# Antibody Fv variants against Vibrio ComE operon protein 1

The target is ComE operon protein 1 from Vibrio: MFNMKWILTLCLFVFAPFSMAADSATDKYEGIEITVNINTATAEEIATMLKGIGEKKAQSIVDYREEHGPFKTAADLKSVKGIGEATVKKNEDRILL

The starting Fv, with each chain numbered sequentially: VH: QVQLVQSGAEVKKPGASVKVSCKASGYTFTDYLMNWVRQAPGQGLEWMGWIFAGNGFKDYAQKVQGRVTMTADTSTSTAYMDLRSLRSDDTAVYYCARENDETSGNAFDVWGQGTTVTVSS VL: DIVMTQTPLSLSVTPGQPASISCKSSQSLLGYFGSNLLYWYLQKPGQPPQLLIYEASNRFSGVPDRFSGSGSGTDFTLKISRVEAEDVGIYYCMQSFWLPLTFGQGTKVEIK

Modelled complex:
């Protein structure tokens, strides 16, 4: 799924793209606070909005919280296979609970 | 098995641009970060930035911010690093390296063979 | 930027003897779950770097057990219990705690 504007609009109160010259979805949304609630977001939303987390890892996040209950801290993401400490730190400003 | 194969050596003049490619095979390209690291002759390693092929997120080292663009083509599993406005101190070997947060704690566990870029008048 | 300082910068070792390399960071590399975000690479002559140690003390797959990493916070050590001819090259530490990612200056290991 490559329509980042739609996904961010669906997940956040984002009103407009910011970059005409962006070569990725990240560049288009610089200047907007990008956050995602890891306890309620879909795997697609998580994969779209968190750095270094693809569709497979995002589905693992969703599966984990369905089996084990909601995450209590952003650091709890490391309990999900395939997510390391550096990946959590790269996203700490984007993660809502 | 897991491989990163980079494009060939380049000779450029100051002010030109270079685009280095890094073709990935043997793993799911969109699941891992790709880092770019350069090494000037006789010098150490310098991180330039990373891109996540899965969603296009990237961060660049401040030293090259404004001159570098990192992209990923998921249809060919190929990462690109485009460095513009070349200067003689950009002469280096440029490496791509996969960052693996599954089995190596976010280490660079696979490196490309390197691409020599020479910038001279 | 986190400064990574390696000592010594050059090391000449008789085959079969131990070697020890220090890496010091300008700030703590201790992560959220108690892992140190410190990594060791070896660059053999004419080759790209290769991973040896991740998170300060874990040997990467296929790395001989004569290599060991230790340390925490700001002070880290790579040890080679018995240096072999194939261990020649430049050793780098790297931190991944904070952007930009930074490397030590490198330690060249030679056989004398």
């Amino acid at each position: 799924m490559f329509n980042m504007k739609w996904i961010l609009t669906l997940c956040l109160f984002v009103f407009a793209p910011f970059s005409m010259a962006a070569d990725s979805a990240t560049d288009k949304y610089e200047g907007i606070e990008i956050t995602v609630n890891i306890n309620t977001a879909t795997a697609e939303e998580i994969a779209t909005m968190l750095k270094g987390i693809g569709e497979k890892k995002a589905q693992s996040i969703v599966d984990y919280r369905e089996e084990h209950g909601p995450f209590k801290t952003a650091a709890d993401l490391k309990s999900v296979k395939g997510i390391g400490e550096a990946t959590v730190k790269k996203n700490e400003d984007r993660i809502l609970l | 098995q897991v491989q990163l194969v980079q494009s060939g050596a380049e000779v450029k003049k100051p002010g030109a641009s270079v685009k280095v490619s890094c073709k990935a095979s043997g793993y799911t390209f969109t699941d891992y970060l790709m880092n770019w690291v350069r090494q000037a002759p006789g010098q150490g390693l310098e991180w330039m930035g990373w891109i996540f092929a899965g969603n296009g997120f990237k961060d660049y080292a401040q030293k090259v911010q404004g001159r570098v663009t990192m992209t990923a083509d998921t249809s060919t599993s190929t990462a690109y690093m485009d460095l513009r406005s070349l200067r003689s101190d950009d002469t280096a070997v440029y490496y791509c390296a996969r960052e693996n947060d599954e089995t190596s704690g976010n280490a660079f566990d696979v490196w490309g063979q390197g691409t020599t870029v020479t910038v001279s008048s | 930027d986190i400064v990574m300082t390696q000592t010594p910068l050059s090391l000449s070792v008789t085959p079969g003897q131990p070697a020890s390399i220090s890496c010091k960071s300008s700030q703590s590399l201790l992560g959220y779950f108690g892992s140190n975000l410190l990594y060791w690479y070896l660059q053999k002559p004419g080759q790209p770097p290769q991973l040896l140690i991740y998170e300060a003390s874990n040997r990467f797959s296929g790395v001989p057990d004569r290599f060991s990493g230790s340390g925490s916070g700001t002070d880290f050590t790579l040890k080679i219990s018995r240096v072999e001819a194939e261990d020649v090259g430049i050793y780098y530490c790297m931190q991944s705690f904070w952007l930009p990612l930074t490397f030590g200056q490198g330690t060249k290991v030679e056989i004398k």

All structures and effects described here are a model's predictions, and none has been checked by experiment.

1. What happens when heavy-chain Asn106→Ser is paired with light-chain Gly31→Glu? Asn106 hydrogen-bonds to target Thr87 and the Ala86 backbone, while Gly31 grazes target Glu85. Predicted binding is far weaker than for the start, which remains the running best. The model finds no reliable placement, so neither mutation can be singled out.

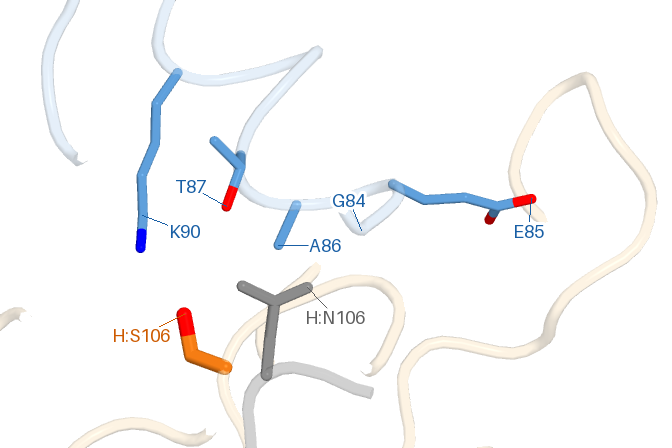
Heavy-chain Asn106→Ser is overlaid on the starting pose, with the old side chain gray, the new one orange, and target residues including Ala86 and Thr87 blue. Each close-up shows one of several predicted models, with close polar atoms joined by dashes; the text counts only contacts that most of the models share.

2. How does light-chain Phe33→Leu fare? Phe33 lies against target Ala75, Lys78 and Glu85, and its backbone hydrogen-bonds to Glu85. The design ranks far worse, and its contacts are uncertain. Leucine is also hydrophobic, so the ring's size or flat face may be what matters.

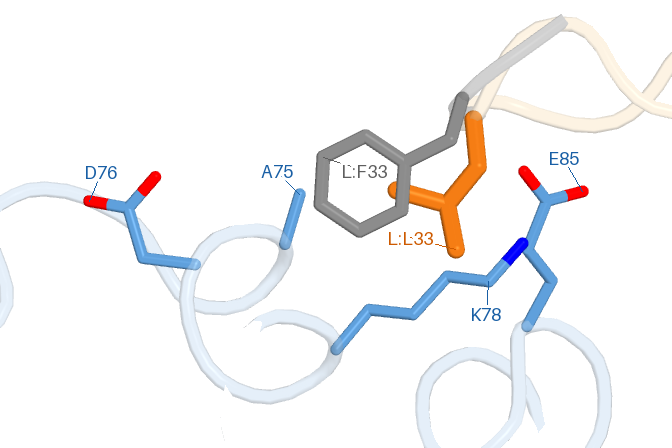
Light-chain Phe33→Leu is overlaid on the starting pose near target Ala75, Lys78 and Glu85.

3. What follows from heavy-chain Phe57→Asn with light-chain Gly34→Trp? Phe57 rests against target Thr26, Met49, Lys51 and Arg94; Gly34 hardly reaches target Glu85. By the model, this design is much less likely to bind. No dependable complex emerges, and either lost ring packing or tryptophan's bulk could be responsible.

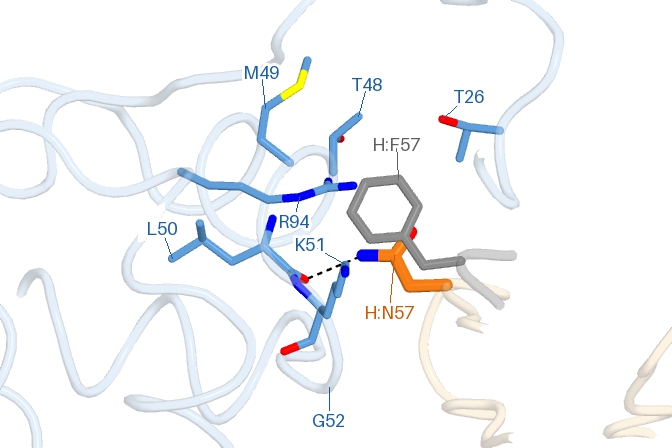
Heavy-chain Phe57→Asn is shown with target Thr26, Met49, Lys51 and Arg94.

4. What does light-chain Leu37→Tyr do, where the leucine just brushes target Glu85? It is predicted to impair binding severely. There are no trustworthy new contacts to explain this, though an aromatic ring may need more room than the site offers.

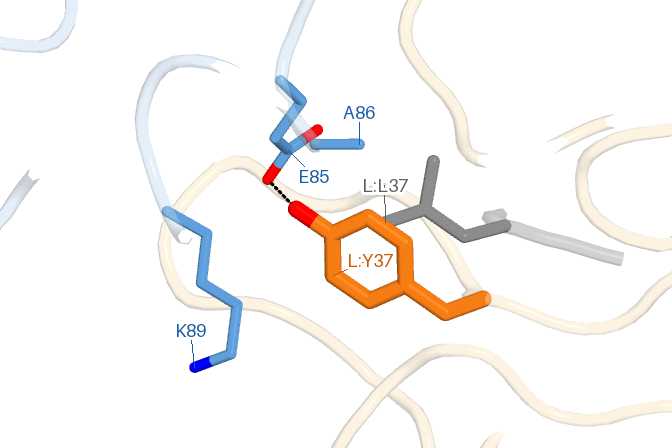
Light-chain Leu37→Tyr appears beside target Glu85, Ala86 and Lys89.

5. How does light-chain Phe33→Ile compare, replacing the ring that meets target Ala75, Lys78 and Glu85? Predicted affinity is much lower, and the binding arrangement is unresolved. Together with design 2, this suggests that a branched aliphatic side chain cannot stand in for the aromatic surface.

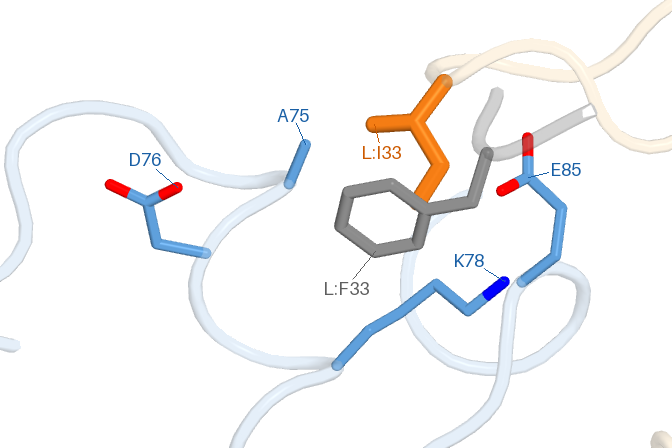
Light-chain Phe33→Ile is drawn with target Ala75, Lys78 and Glu85.

6. What comes of heavy-chain Asn106→Thr alone? Asn106 sits against target Ala86, bonding to its backbone and to Thr87. The design ranks worse than the running best and cannot be placed with confidence. Threonine's hydroxyl, like serine's, may lack the reach to reproduce the amide's hydrogen bonds.

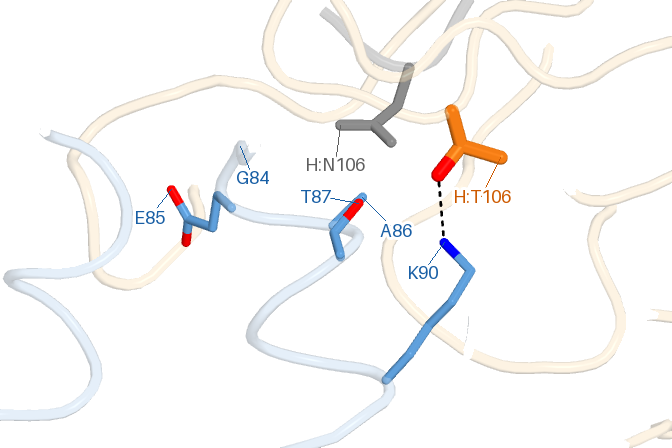
Heavy-chain Asn106→Thr is shown near target Gly84, Glu85, Ala86 and Thr87.

7. What if heavy-chain Phe57→Lys and Lys58→Tyr come together? Phe57 contacts target Thr26, Met49, Lys51 and Arg94, while Lys58 skims target Asp23, Ser24 and Thr26. Predicted binding is much weaker, with no settled geometry. A new lysine could be repelled by target Lys51 and Arg94, but the tyrosine's share is unknown.

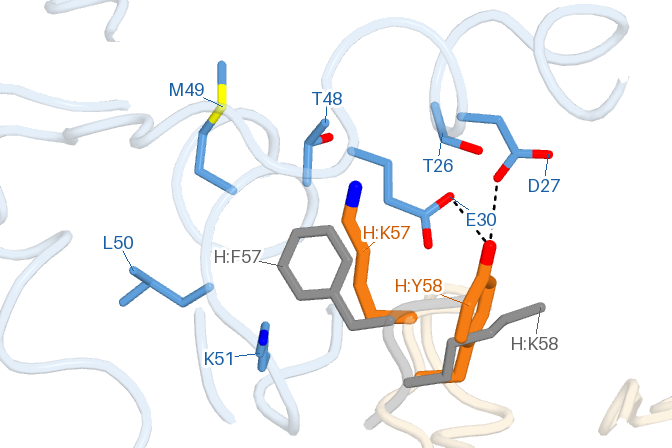
Heavy-chain Phe57→Lys and Lys58→Tyr appear with target Thr26, Asp27, Met49 and Lys51.

8. Where does heavy-chain Phe52→Arg with light-chain Ser35→Tyr rank? Phe52 covers target Gly52, Ile53 and Gly54; Ser35 lightly touches target Lys78 and Glu85. The pair ranks far worse and yields no reliable structure. Glycines expose backbone that a flat ring can cover, so arginine may fit poorly, although either mutation could cause the drop.

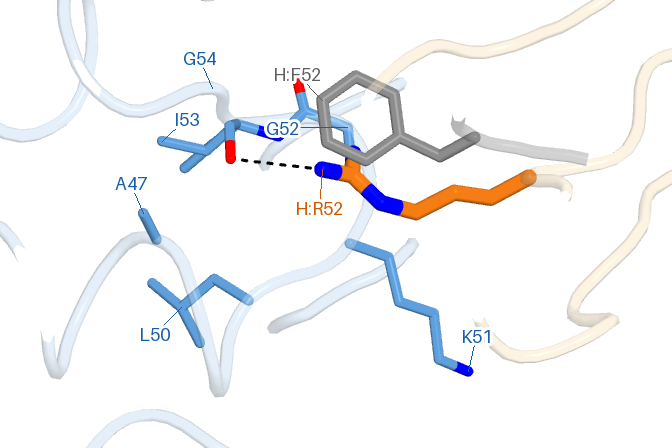
Heavy-chain Phe52→Arg is drawn beside target Lys51, Gly52, Ile53 and Gly54.

9. What results from heavy-chain Asp31→Trp plus Phe57→Asn? Asp31 makes a backbone hydrogen bond to target Lys57, and Phe57 meets target Thr26, Met49, Lys51 and Arg94. Predicted affinity is lower. Trp31 keeps the bond and leans on target Lys56, while Asn57 touches only target Lys51 and, through a hydrogen bond, Arg94. Heavy-chain Asn55 also gains contact with target Thr48, and light-chain Tyr32 with target Ala75, but losing the ring may outweigh these additions.

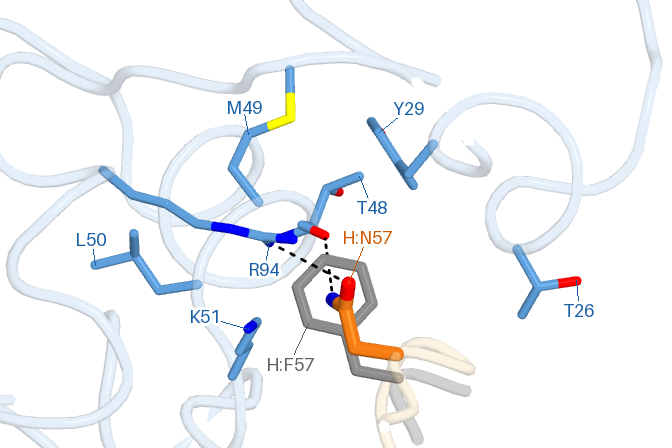
Heavy-chain Phe57→Asn is shown among target Thr26, Met49, Lys51 and Arg94.

10. What is the effect of light-chain Ser35→Asp, where serine sits at the fringe of target Lys78 and Glu85? The model makes this design far less likely to bind. Its placement is uncertain, but repulsion from Glu85 could exceed any attraction to Lys78.

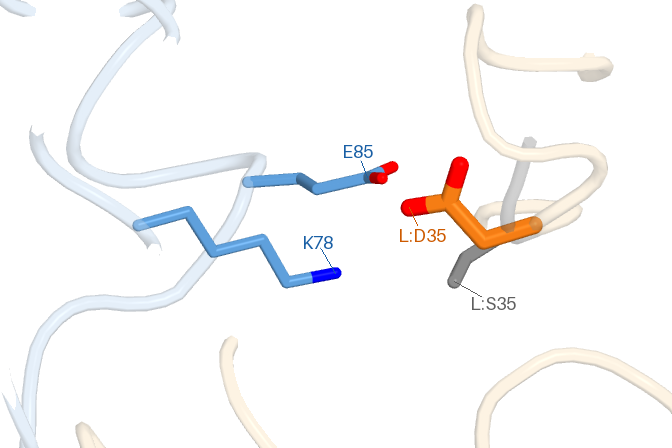
Light-chain Ser35→Asp is overlaid on the starting pose beside target Lys78 and Glu85.

11. How do heavy-chain Leu33→Ser and light-chain Gly31→Arg fare together? Leu33 nestles against target Gly52 and Lys90, and Gly31 grazes target Glu85. They are predicted to impair binding greatly, leaving the start as the running best. Without a dependable complex, lost hydrophobic contact and crowding by arginine are both plausible.

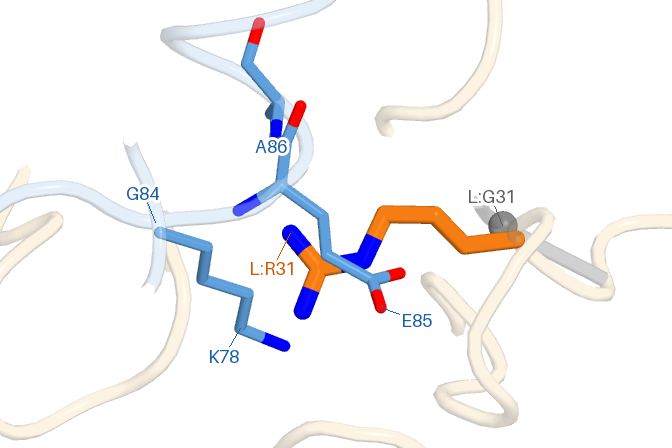
Light-chain Gly31→Arg is overlaid on the starting pose near target Lys78, Glu85 and Ala86.

12. What about heavy-chain Asp31→Glu, where aspartate bonds to target Lys57 only through its backbone? Predicted affinity is much higher, and this becomes the running best. Glu31 retains that bond, lies against target Gly54 and Lys56, and hydrogen-bonds to the backbone of target Glu55 and Lys56. Heavy-chain Asp101 also picks up target Gly84. The extra methylene probably lets the carboxylate reach the start of a helix, where free backbone NH groups welcome negative charge.

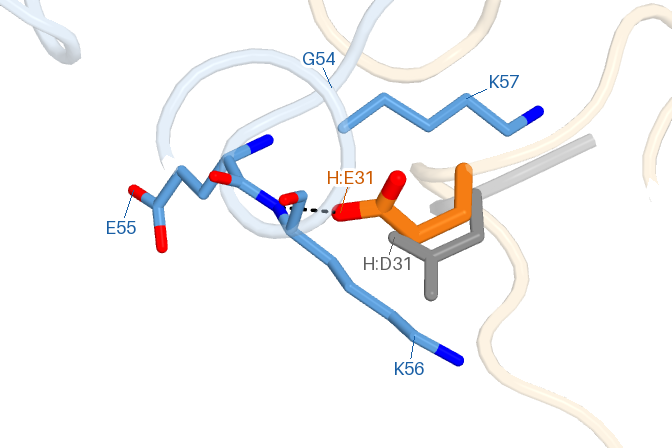
Heavy-chain Asp31→Glu appears with target Gly54, Glu55, Lys56 and Lys57.

13. With heavy-chain Glu31 carried forward, what do heavy-chain Asn55→Tyr and light-chain Phe97→Gln do? Asn55 hydrogen-bonds to the backbone of target Ala47, Thr48 and Leu50, and Phe97 rests on target Lys89. Predicted binding is far weaker, with no clear docking arrangement. Tyrosine probably cannot reproduce the compact amide's bonds, though glutamine may contribute too.

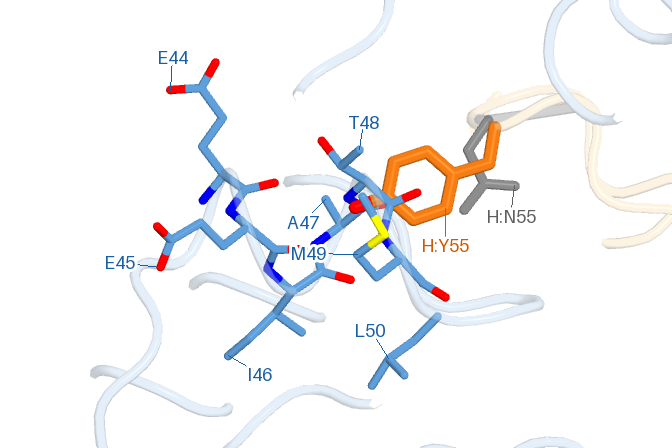
Heavy-chain Asn55→Tyr is overlaid on the earlier pose near target Ala47, Thr48 and Leu50.

14. How does light-chain Ser35→Phe rank? In the running best, Ser35 hydrogen-bonds to target Glu85 through both side chain and backbone. The design ranks worse. Phe35 keeps the backbone bond and presses on target Lys78, but the hydroxyl's bond disappears, as does that between heavy-chain Asn55 and the target's Thr48 backbone. Alongside the tyrosine and aspartate designs, this suggests a preference for a small, neutral, polar residue.

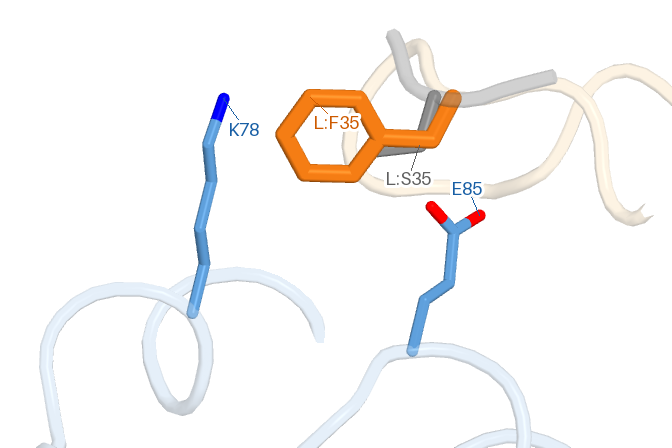
Light-chain Ser35→Phe is drawn with target Lys78 and Glu85.

15. What does heavy-chain Phe57→Asp do alone? The ring now contacts target Thr26, Tyr29, Ile34, Met49, Lys51 and Arg94. By the model, the design is much less likely to bind. Asp57 still touches target Lys51 and forms a salt bridge with Arg94, but loses the rest. A charge pair apparently cannot replace broad packing, consistent with the asparagine and lysine designs.

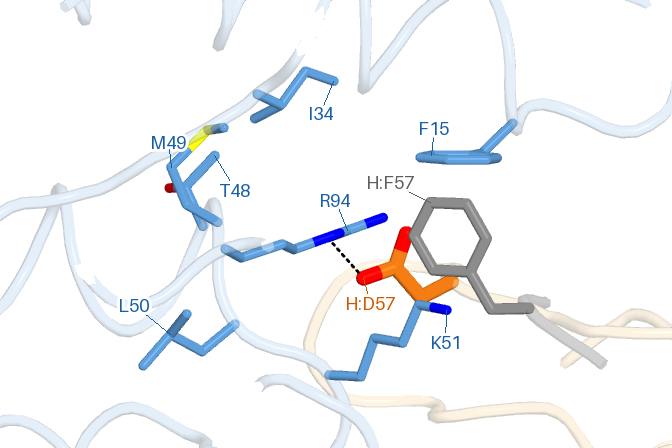
Heavy-chain Phe57→Asp is shown with target Ile34, Met49, Lys51 and Arg94.

16. What follows from light-chain Phe97→Leu, where the ring rests on target Lys89? The mutation is predicted to improve binding and joins heavy-chain Glu31 in the running best. Leu97 only grazes Lys89, and heavy-chain Phe57 loses contact with target Thr26, so the contacts do not explain the gain.

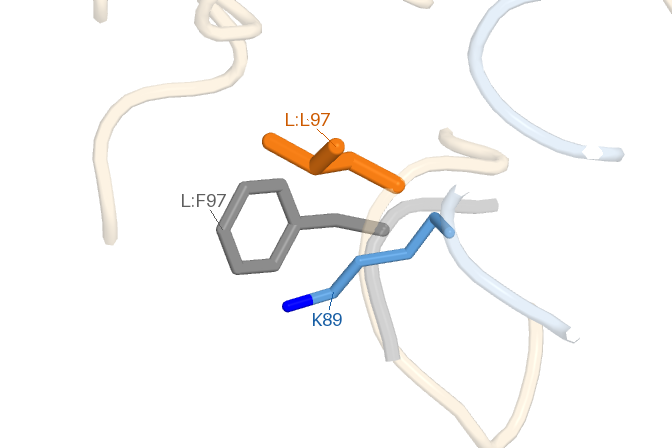
Light-chain Phe97→Leu appears beside target Lys89.

17. What happens on adding heavy-chain Lys58→Thr and light-chain Ser96→Asn? Lys58 has no consistent target partner at this stage, and Ser96 scarcely reaches target Ala86. Predicted binding is stronger, so both enter the running best. Thr58 hydrogen-bonds to target Thr26 through backbone and side chain, Asn96 bonds to target Lys90, and heavy-chain Phe57 gains target Ala25. The new polar contacts probably help, but the credit cannot be divided between the mutations.

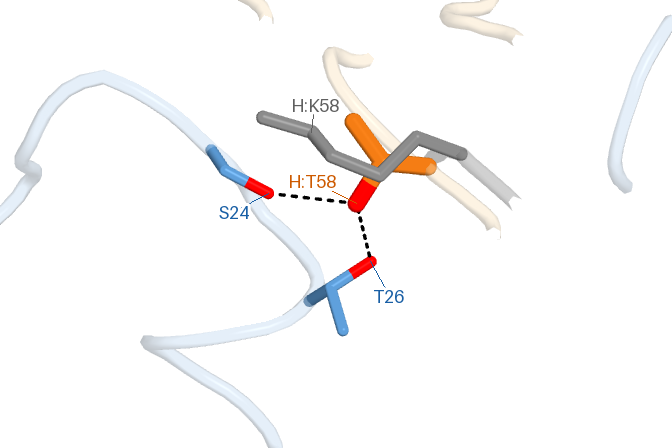
Heavy-chain Lys58→Thr is drawn near target Ser24 and Thr26.

18. How does light-chain Leu37→Phe fare, now that leucine fits against target Glu85 and Ala86? Predicted affinity is far lower than for the running best. Phe37 touches the same residues, but heavy-chain Trp50 loses target Lys51, heavy-chain Asn106 loses its bond to the target's Ala86 backbone, and light-chain Phe33 loses target Leu77. The ring may crowd the interface out of alignment, which would also fit the tyrosine result.

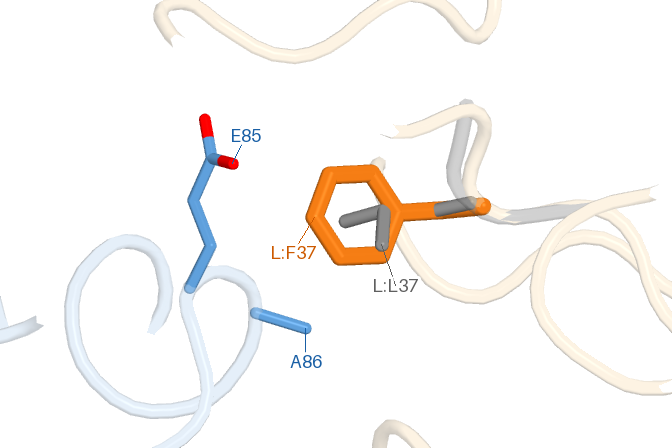
Light-chain Leu37→Phe is shown with target Glu85 and Ala86.

Design 17 is the best overall and ranks far better than the start. It carries heavy-chain Asp31→Glu and Lys58→Thr with light-chain Ser96→Asn and Phe97→Leu: VH: QVQLVQSGAEVKKPGASVKVSCKASGYTFTEYLMNWVRQAPGQGLEWMGWIFAGNGFTDYAQKVQGRVTMTADTSTSTAYMDLRSLRSDDTAVYYCARENDETSGNAFDVWGQGTTVTVSS VL: DIVMTQTPLSLSVTPGQPASISCKSSQSLLGYFGSNLLYWYLQKPGQPPQLLIYEASNRFSGVPDRFSGSGSGTDFTLKISRVEAEDVGIYYCMQNLWLPLTFGQGTKVEIK

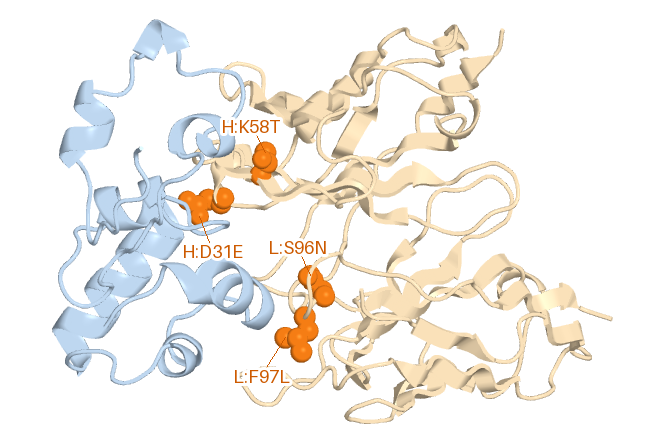
The whole final complex shows the target in pale blue, the binder in pale orange, and side chains that differ from the start as orange spheres.

On the heavy chain, the predictions favor glutamate at position 31, long enough to reach the backbone of target Glu55 and Lys56, and an aromatic ring at 57, spread across the target patch around Tyr29, Ile34 and Met49. They also favor asparagine at 106, whose amide suits the target's Glu85 to Thr87 stretch. Hydrophobic Leu33 and Phe52 near target Gly52, and hydrogen-bonding Asn55 and Thr58, look useful, although that evidence comes from paired mutations. Heavy-chain Asp59, Glu99 and Asp101 form modelled salt bridges with target Lys51, Lys90 and Lys57, respectively, and heavy-chain Trp50 lies against the first two of those lysines; these positions are never varied.

On the light chain, the predictions favor aromatic Phe33, small polar Ser35 and aliphatic Leu37 around target Glu85. Leucine is preferred to phenylalanine at 97, beside target Lys89, for reasons that remain unclear, and Asn96 offers target Lys90 a plausible partner.

The predictions argue against trading the rings at heavy-chain 57 or light-chain 33 for smaller side chains, shortening heavy-chain Asn106, placing rings at light-chain 35 or 37, and putting an acid at light-chain 35 next to target Glu85.